# Side-chain changes in an antibody Fv against a helix-turn-helix domain

The site on this helix-turn-helix domain protein from Planctomycetota mixes arginine and lysine with small polar residues and a few nonpolar patches. An antibody Fv must fit that surface while replacing the water around each charged group it buries. All structures and binding effects described here come from prediction, not from experiment.

Target: MPKLSQYLTIKEAAEYLGVSQNTLRNWGRDQKIPMHRNPINGYRLFRKSDLDEILNATGQPVTAKYGTKPR

Starting Fv: VH: EVQLQQSGVELVRAGSSVKMSCKASGYTFTDDSINWVKQRPGQGLEWIGYNYPGDGTATYNEKFKGKTTLTVDKSSNTAYMQLRSLTSEDSAVYFCARTDEDGAIDAMDYWGQGTTLTVSS VL: DIQMTQIPSSLSASLGDRVSISCRASQDIEGDVNWYQQKPDGTIKLLIYFNKFLLSGVPSRFSGSGSGTDYSLTISNLEQEDIATYFCQQDFTSALTFGGGTKLEIK

Numbering runs sequentially along each chain. Each round is compared with the baseline, the best design up to that point.

## Round 1: light-chain F50T

Light-chain F50, in CDR-L2, rests against target R37. The mutation is predicted to be damaging. No reliable binding geometry emerges, perhaps because threonine cannot replace the ring's broad contact with the arginine.

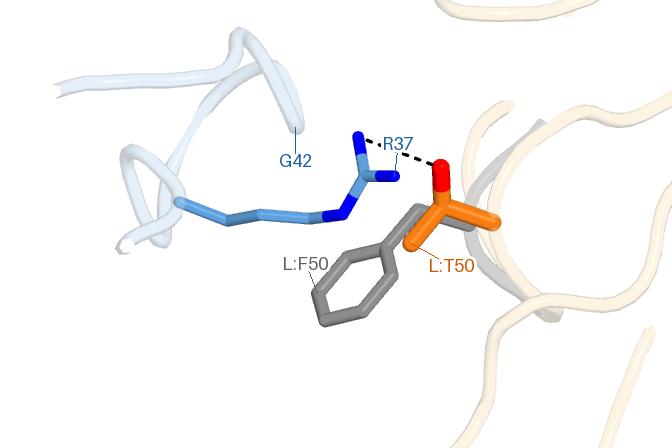
Light-chain F50T near target R37 and G42, with the old side chain gray, the new one orange and target residues blue. In every panel, a dashed line is a polar contact in that particular model; the text follows the consensus of the predictions, so the two can differ.

## Round 2: heavy-chain E101F, light-chain F53P

Heavy-chain E101 touches target I10 and forms a salt bridge with R25, while light-chain F53 covers target I40, N41 and G42. Together the mutations are predicted to be damaging. The complex cannot be placed with confidence, and this round alone implicates neither change.

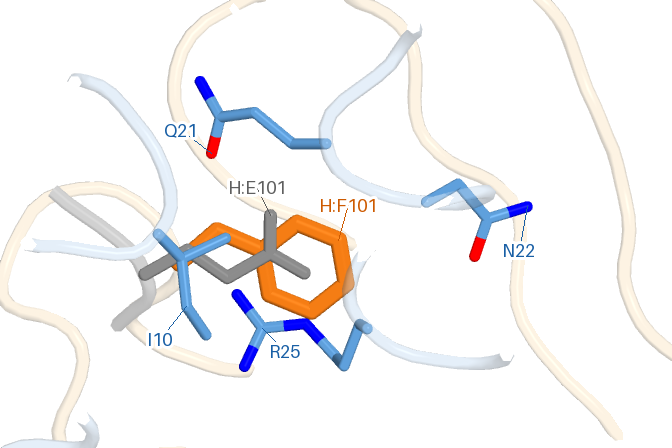
Heavy-chain E101F with target I10, Q21, N22 and R25.

## Round 3: heavy-chain D106G, light-chain D32E

Heavy-chain D106 pairs with target R25, R29 and R44, and light-chain D32 also pairs with R44. The predicted effect is damaging. The binding geometry becomes uncertain, plausibly because the arginine cluster loses one carboxylate partner while another lengthens.

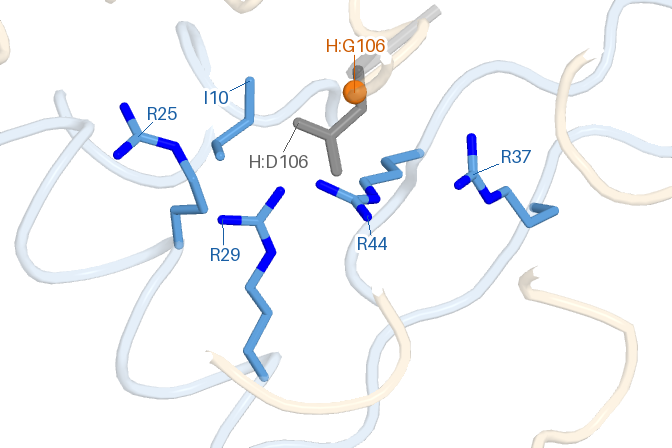
Heavy-chain D106G with target R25, R29 and R44.

## Round 4: light-chain F53L

Light-chain F53 lies across the target loop at I40, N41 and G42. Leucine is predicted to be tolerated, with no clear gain, so the baseline stands. It still reaches target I40 and N41, suggesting that a smaller nonpolar group can cover enough of the loop.

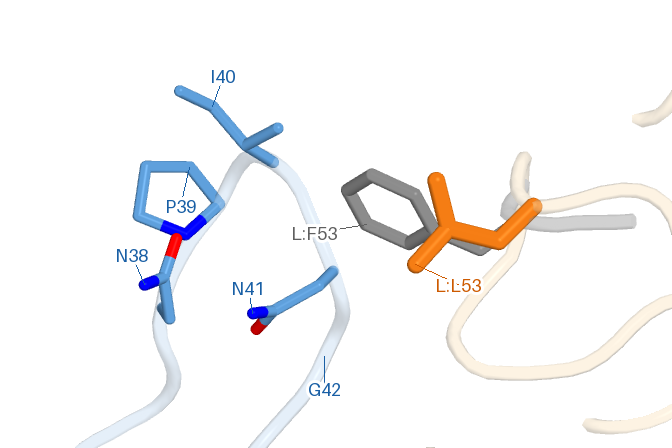
Light-chain F53L beside target I40, N41 and G42.

## Round 5: heavy-chain E101F

Heavy-chain E101, which contacts target I10 and R25, now changes alone. The mutation is predicted to be advantageous and enters the baseline. The ring lies against target N22 and R25, where surface contact apparently outweighs the lost salt bridge. This points to light-chain F53P as the problem in round 2.

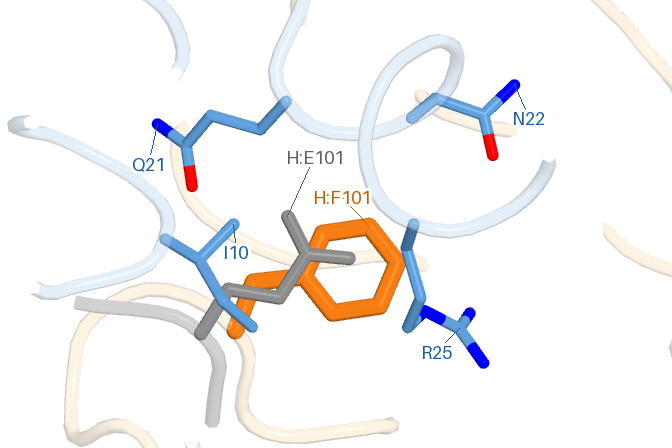
Heavy-chain E101F among target I10, Q21, N22 and R25.

## Round 6: light-chain F50L

Light-chain F50 contacts target R37. Its replacement is predicted to be damaging. Leucine touches target R37 and G42, but heavy-chain I105 loses its hydrogen bond to R37, and light-chain D32 its salt bridge to R44. With threonine also unfavorable, the flat ring probably matters.

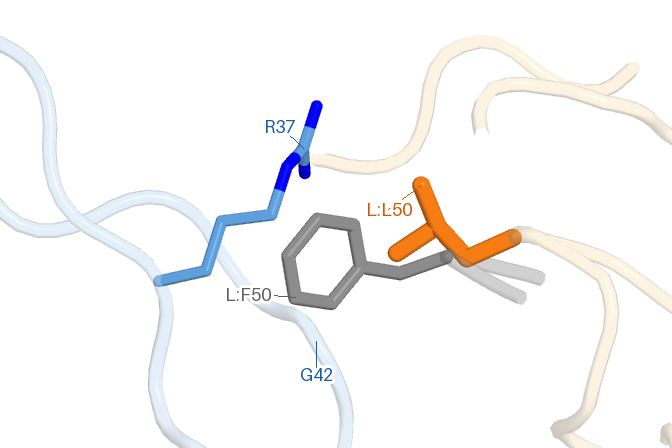
Light-chain F50L with target R37 and G42.

## Round 7: heavy-chain D102R, light-chain Y49N

Heavy-chain D102 forms a salt bridge with target K11. Light-chain Y49, a framework residue, hydrogen-bonds to the target N41 backbone and touches G42. The pair is predicted to be severely damaging. No dependable arrangement results; arginine may repel the lysine and asparagine may fall short of the loop, but their effects are not separated.

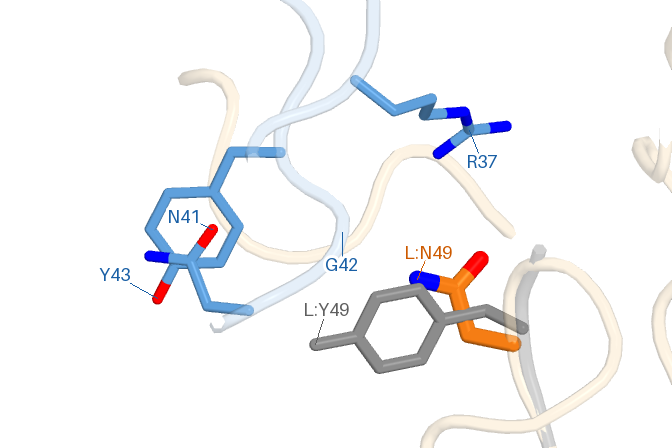
Light-chain Y49N near target N41, G42 and Y43.

## Round 8: heavy-chain Y52F/G103P

Heavy-chain Y52 contacts target N22, and heavy-chain G103 only grazes target Y43. This combination is predicted to be advantageous, and both mutations are retained. The phenylalanine spans target S20, Q21 and N22, while the proline sits against Y43. Broader contact and a stiffer CDR-H3 could each contribute.

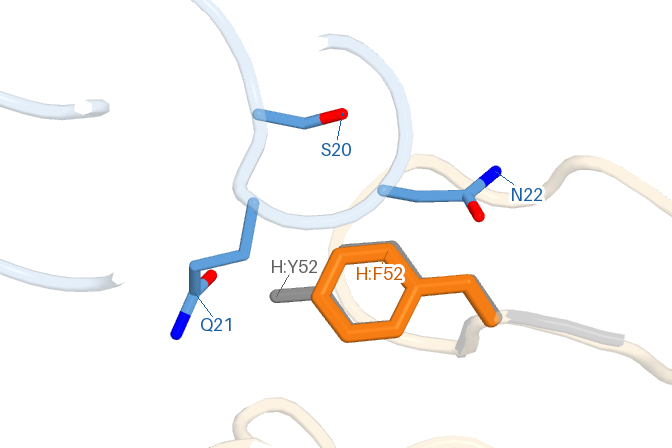
Heavy-chain Y52F with target S20, Q21 and N22.

## Round 9: heavy-chain D100S, light-chain D91N

Heavy-chain D100 has no persistent target partner, and light-chain D91 makes a backbone hydrogen bond with target R29. Predicted to be advantageous, both mutations join the baseline. The serine remains out of steady contact, the asparagine adds a hydrogen bond to R29, and light-chain D32 gains a salt bridge with target R37. Removing two unpaired charges may help, though neither change is isolated.

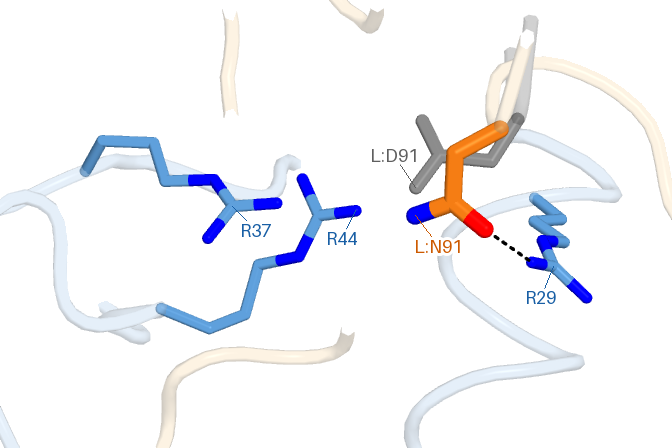
Light-chain D91N with target R29, R37 and R44.

## Round 10: heavy-chain D31T, light-chain F53L

Heavy-chain D31 pairs with target K11, and light-chain F53 now covers target P39 through G42. The mutations are predicted to be damaging. Threonine loses the lysine, and leucine retains only N41. Leucine's earlier neutral showing casts suspicion on the lost salt bridge, although the baseline has since changed.

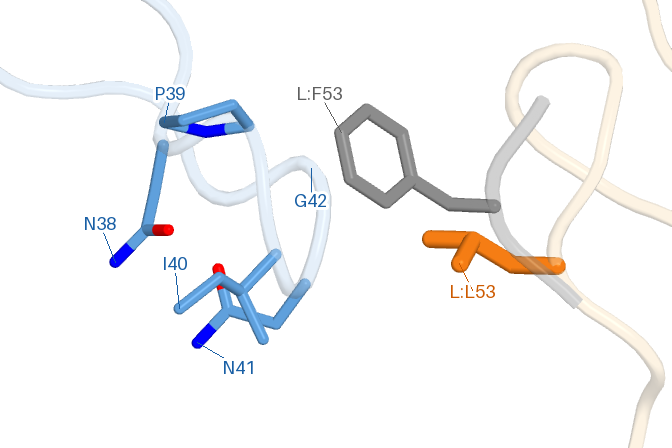
Light-chain F53L alongside target P39, I40, N41 and G42.

## Round 11: heavy-chain I105E

Heavy-chain I105 lies against target Y43 and makes a backbone hydrogen bond with R37. Glutamate is predicted to be severely damaging. It holds neither contact, and heavy-chain D31 and F52 also lose contacts. Despite the nearby arginine, this position appears to need nonpolar bulk.

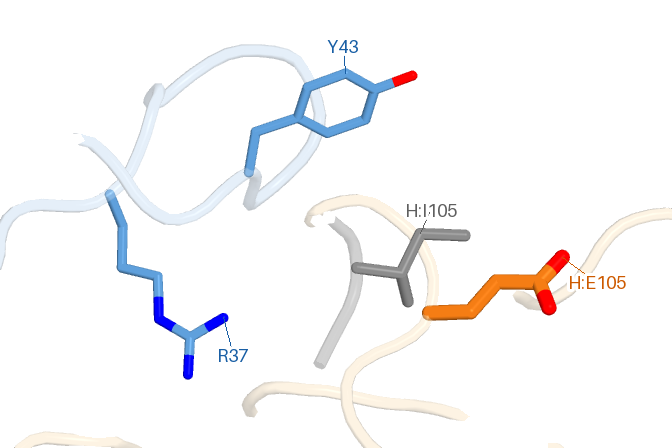
Heavy-chain I105E with target R37 and Y43.

## Round 12: light-chain D32E/Y49F

Light-chain D32 bridges target R37 and R44, while light-chain Y49 engages target N41 and G42. The predicted outcome is damaging. Glutamate keeps only R37, and phenylalanine has no lasting target contact. The longer acid or the missing hydroxyl could be responsible.

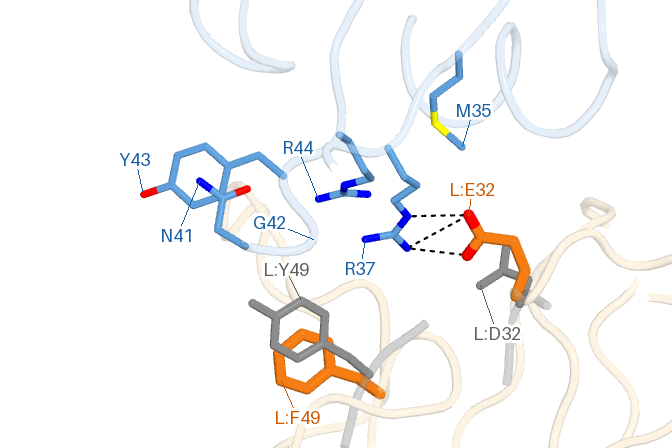
Light-chain D32E/Y49F with target R37, N41, G42 and R44.

## Round 13: heavy-chain D106S, light-chain D32E

Heavy-chain D106 pairs with target R25 and R44, and light-chain D32 with R37 and R44. These mutations are predicted to be severely damaging. Glutamate preserves both of its salt bridges, whereas serine manages just a hydrogen bond to R44. Lost charge at heavy-chain 106 is the likelier cause, though it is never tested alone.

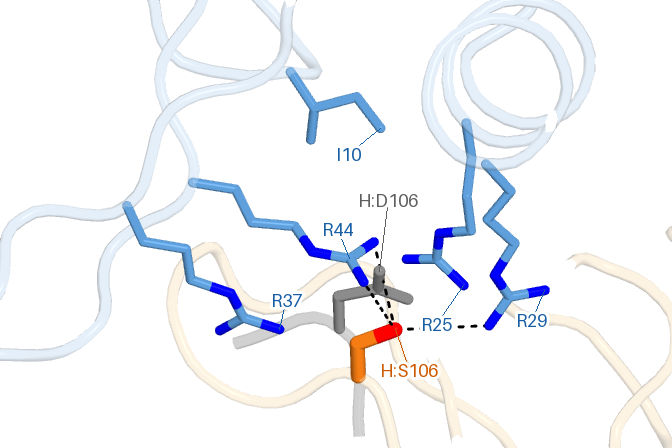
Heavy-chain D106S with target R25, R29 and R44.

## Round 14: heavy-chain T57D, light-chain Y49F

Heavy-chain T57 hydrogen-bonds to target N22, as light-chain Y49 does to the target N41 backbone. The pair is predicted to be damaging. Aspartate merely brushes N22, and phenylalanine keeps only the G42 contact. Either missing hydrogen bond could explain the decline.

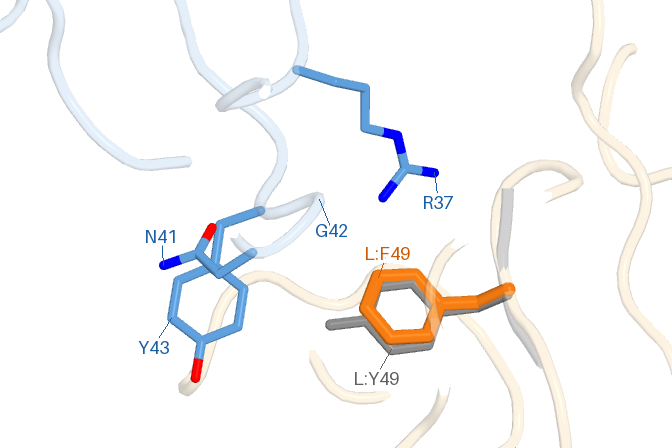
Light-chain Y49F near target N41 and G42.

## Round 15: light-chain Y49I/N91L

Light-chain Y49 contacts target N41 and G42, and light-chain N91 hydrogen-bonds to target R29. Replacing both is predicted to be damaging. Isoleucine still touches G42 and leucine keeps the backbone bond to R29, but neither side chain can hydrogen-bond, which probably accounts for the cost.

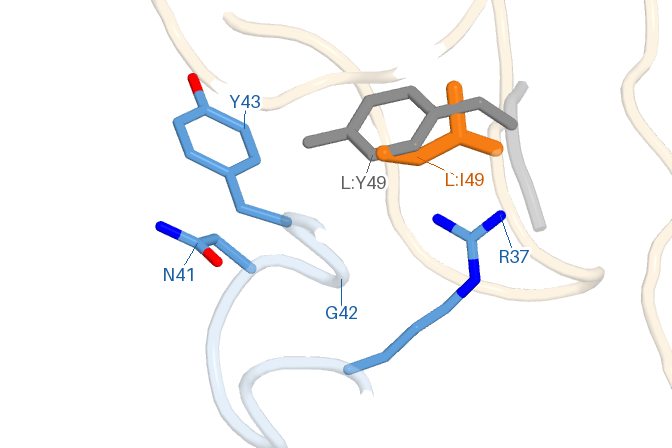
Light-chain Y49I near target N41 and G42.

## Round 16: light-chain T93E

Light-chain T93, in CDR-L3, makes only glancing contact with target R29. The mutation is predicted to be severely damaging. Glutamate is equally peripheral, while light-chain N91 loses its backbone bond to R29 and heavy-chain D102 some contact with target K11. These changes do not readily explain so large an effect.

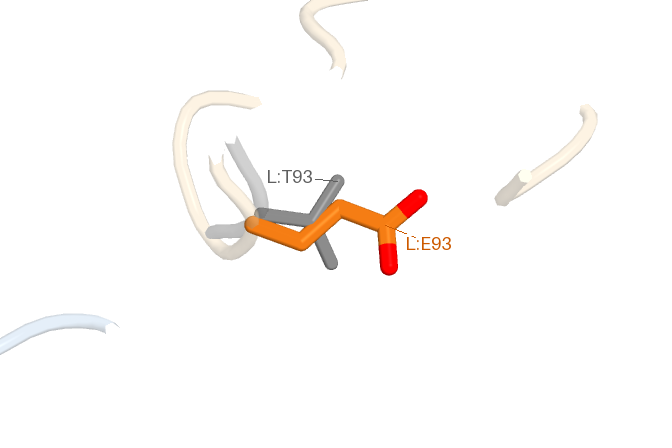
Light-chain T93E, with no target residue close enough to be drawn.

## The resulting design

The best design carries heavy-chain Y52F/D100S/E101F/G103P and light-chain D91N. It is predicted to be far better than the starting Fv, with moderate confidence in the interface.

Final Fv: VH: EVQLQQSGVELVRAGSSVKMSCKASGYTFTDDSINWVKQRPGQGLEWIGYNFPGDGTATYNEKFKGKTTLTVDKSSNTAYMQLRSLTSEDSAVYFCARTSFDPAIDAMDYWGQGTTLTVSS VL: DIQMTQIPSSLSASLGDRVSISCRASQDIEGDVNWYQQKPDGTIKLLIYFNKFLLSGVPSRFSGSGSGTDYSLTISNLEQEDIATYFCQQNFTSALTFGGGTKLEIK

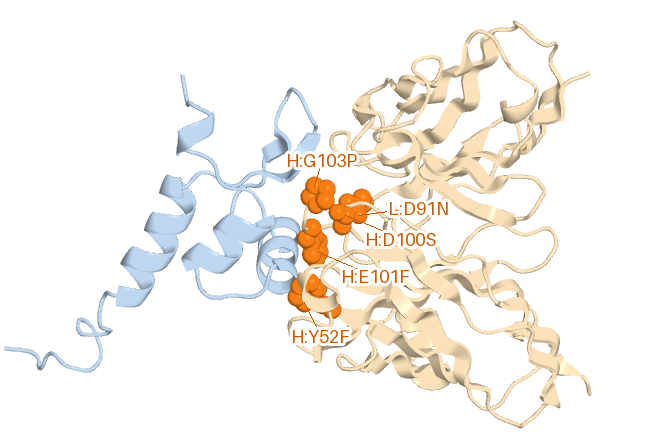
The final complex, with the target pale blue, the Fv pale orange and side chains that differ from the start as orange spheres.

## What the target wants from a binder

The predictions favor aromatic and nonpolar contact even on this basic surface: phenylalanine at heavy-chain 101 against target R25, phenylalanine at light-chain 50 against target R37, and isoleucine at heavy-chain 105 against target Y43. Light-chain 53 suits phenylalanine, or leucine in the starting context, over the target loop around I40. Heavy-chain F52 and P103 are favored as a pair, as are heavy-chain S100 and light-chain N91.

Evidence from combined mutations supports keeping well-placed aspartates: heavy-chain D31 and D102 for target K11, heavy-chain D106 for target R25 and R44, and light-chain D32 for target R37 and R44. It likewise supports the hydroxyls of light-chain Y49 and heavy-chain T57, which reach target N41 and N22.

The predictions disfavor shrinking light-chain F50, probably proline at light-chain 53, and especially glutamate at heavy-chain 105 or light-chain 93. A nearby target arginine is not reason enough to add an acid.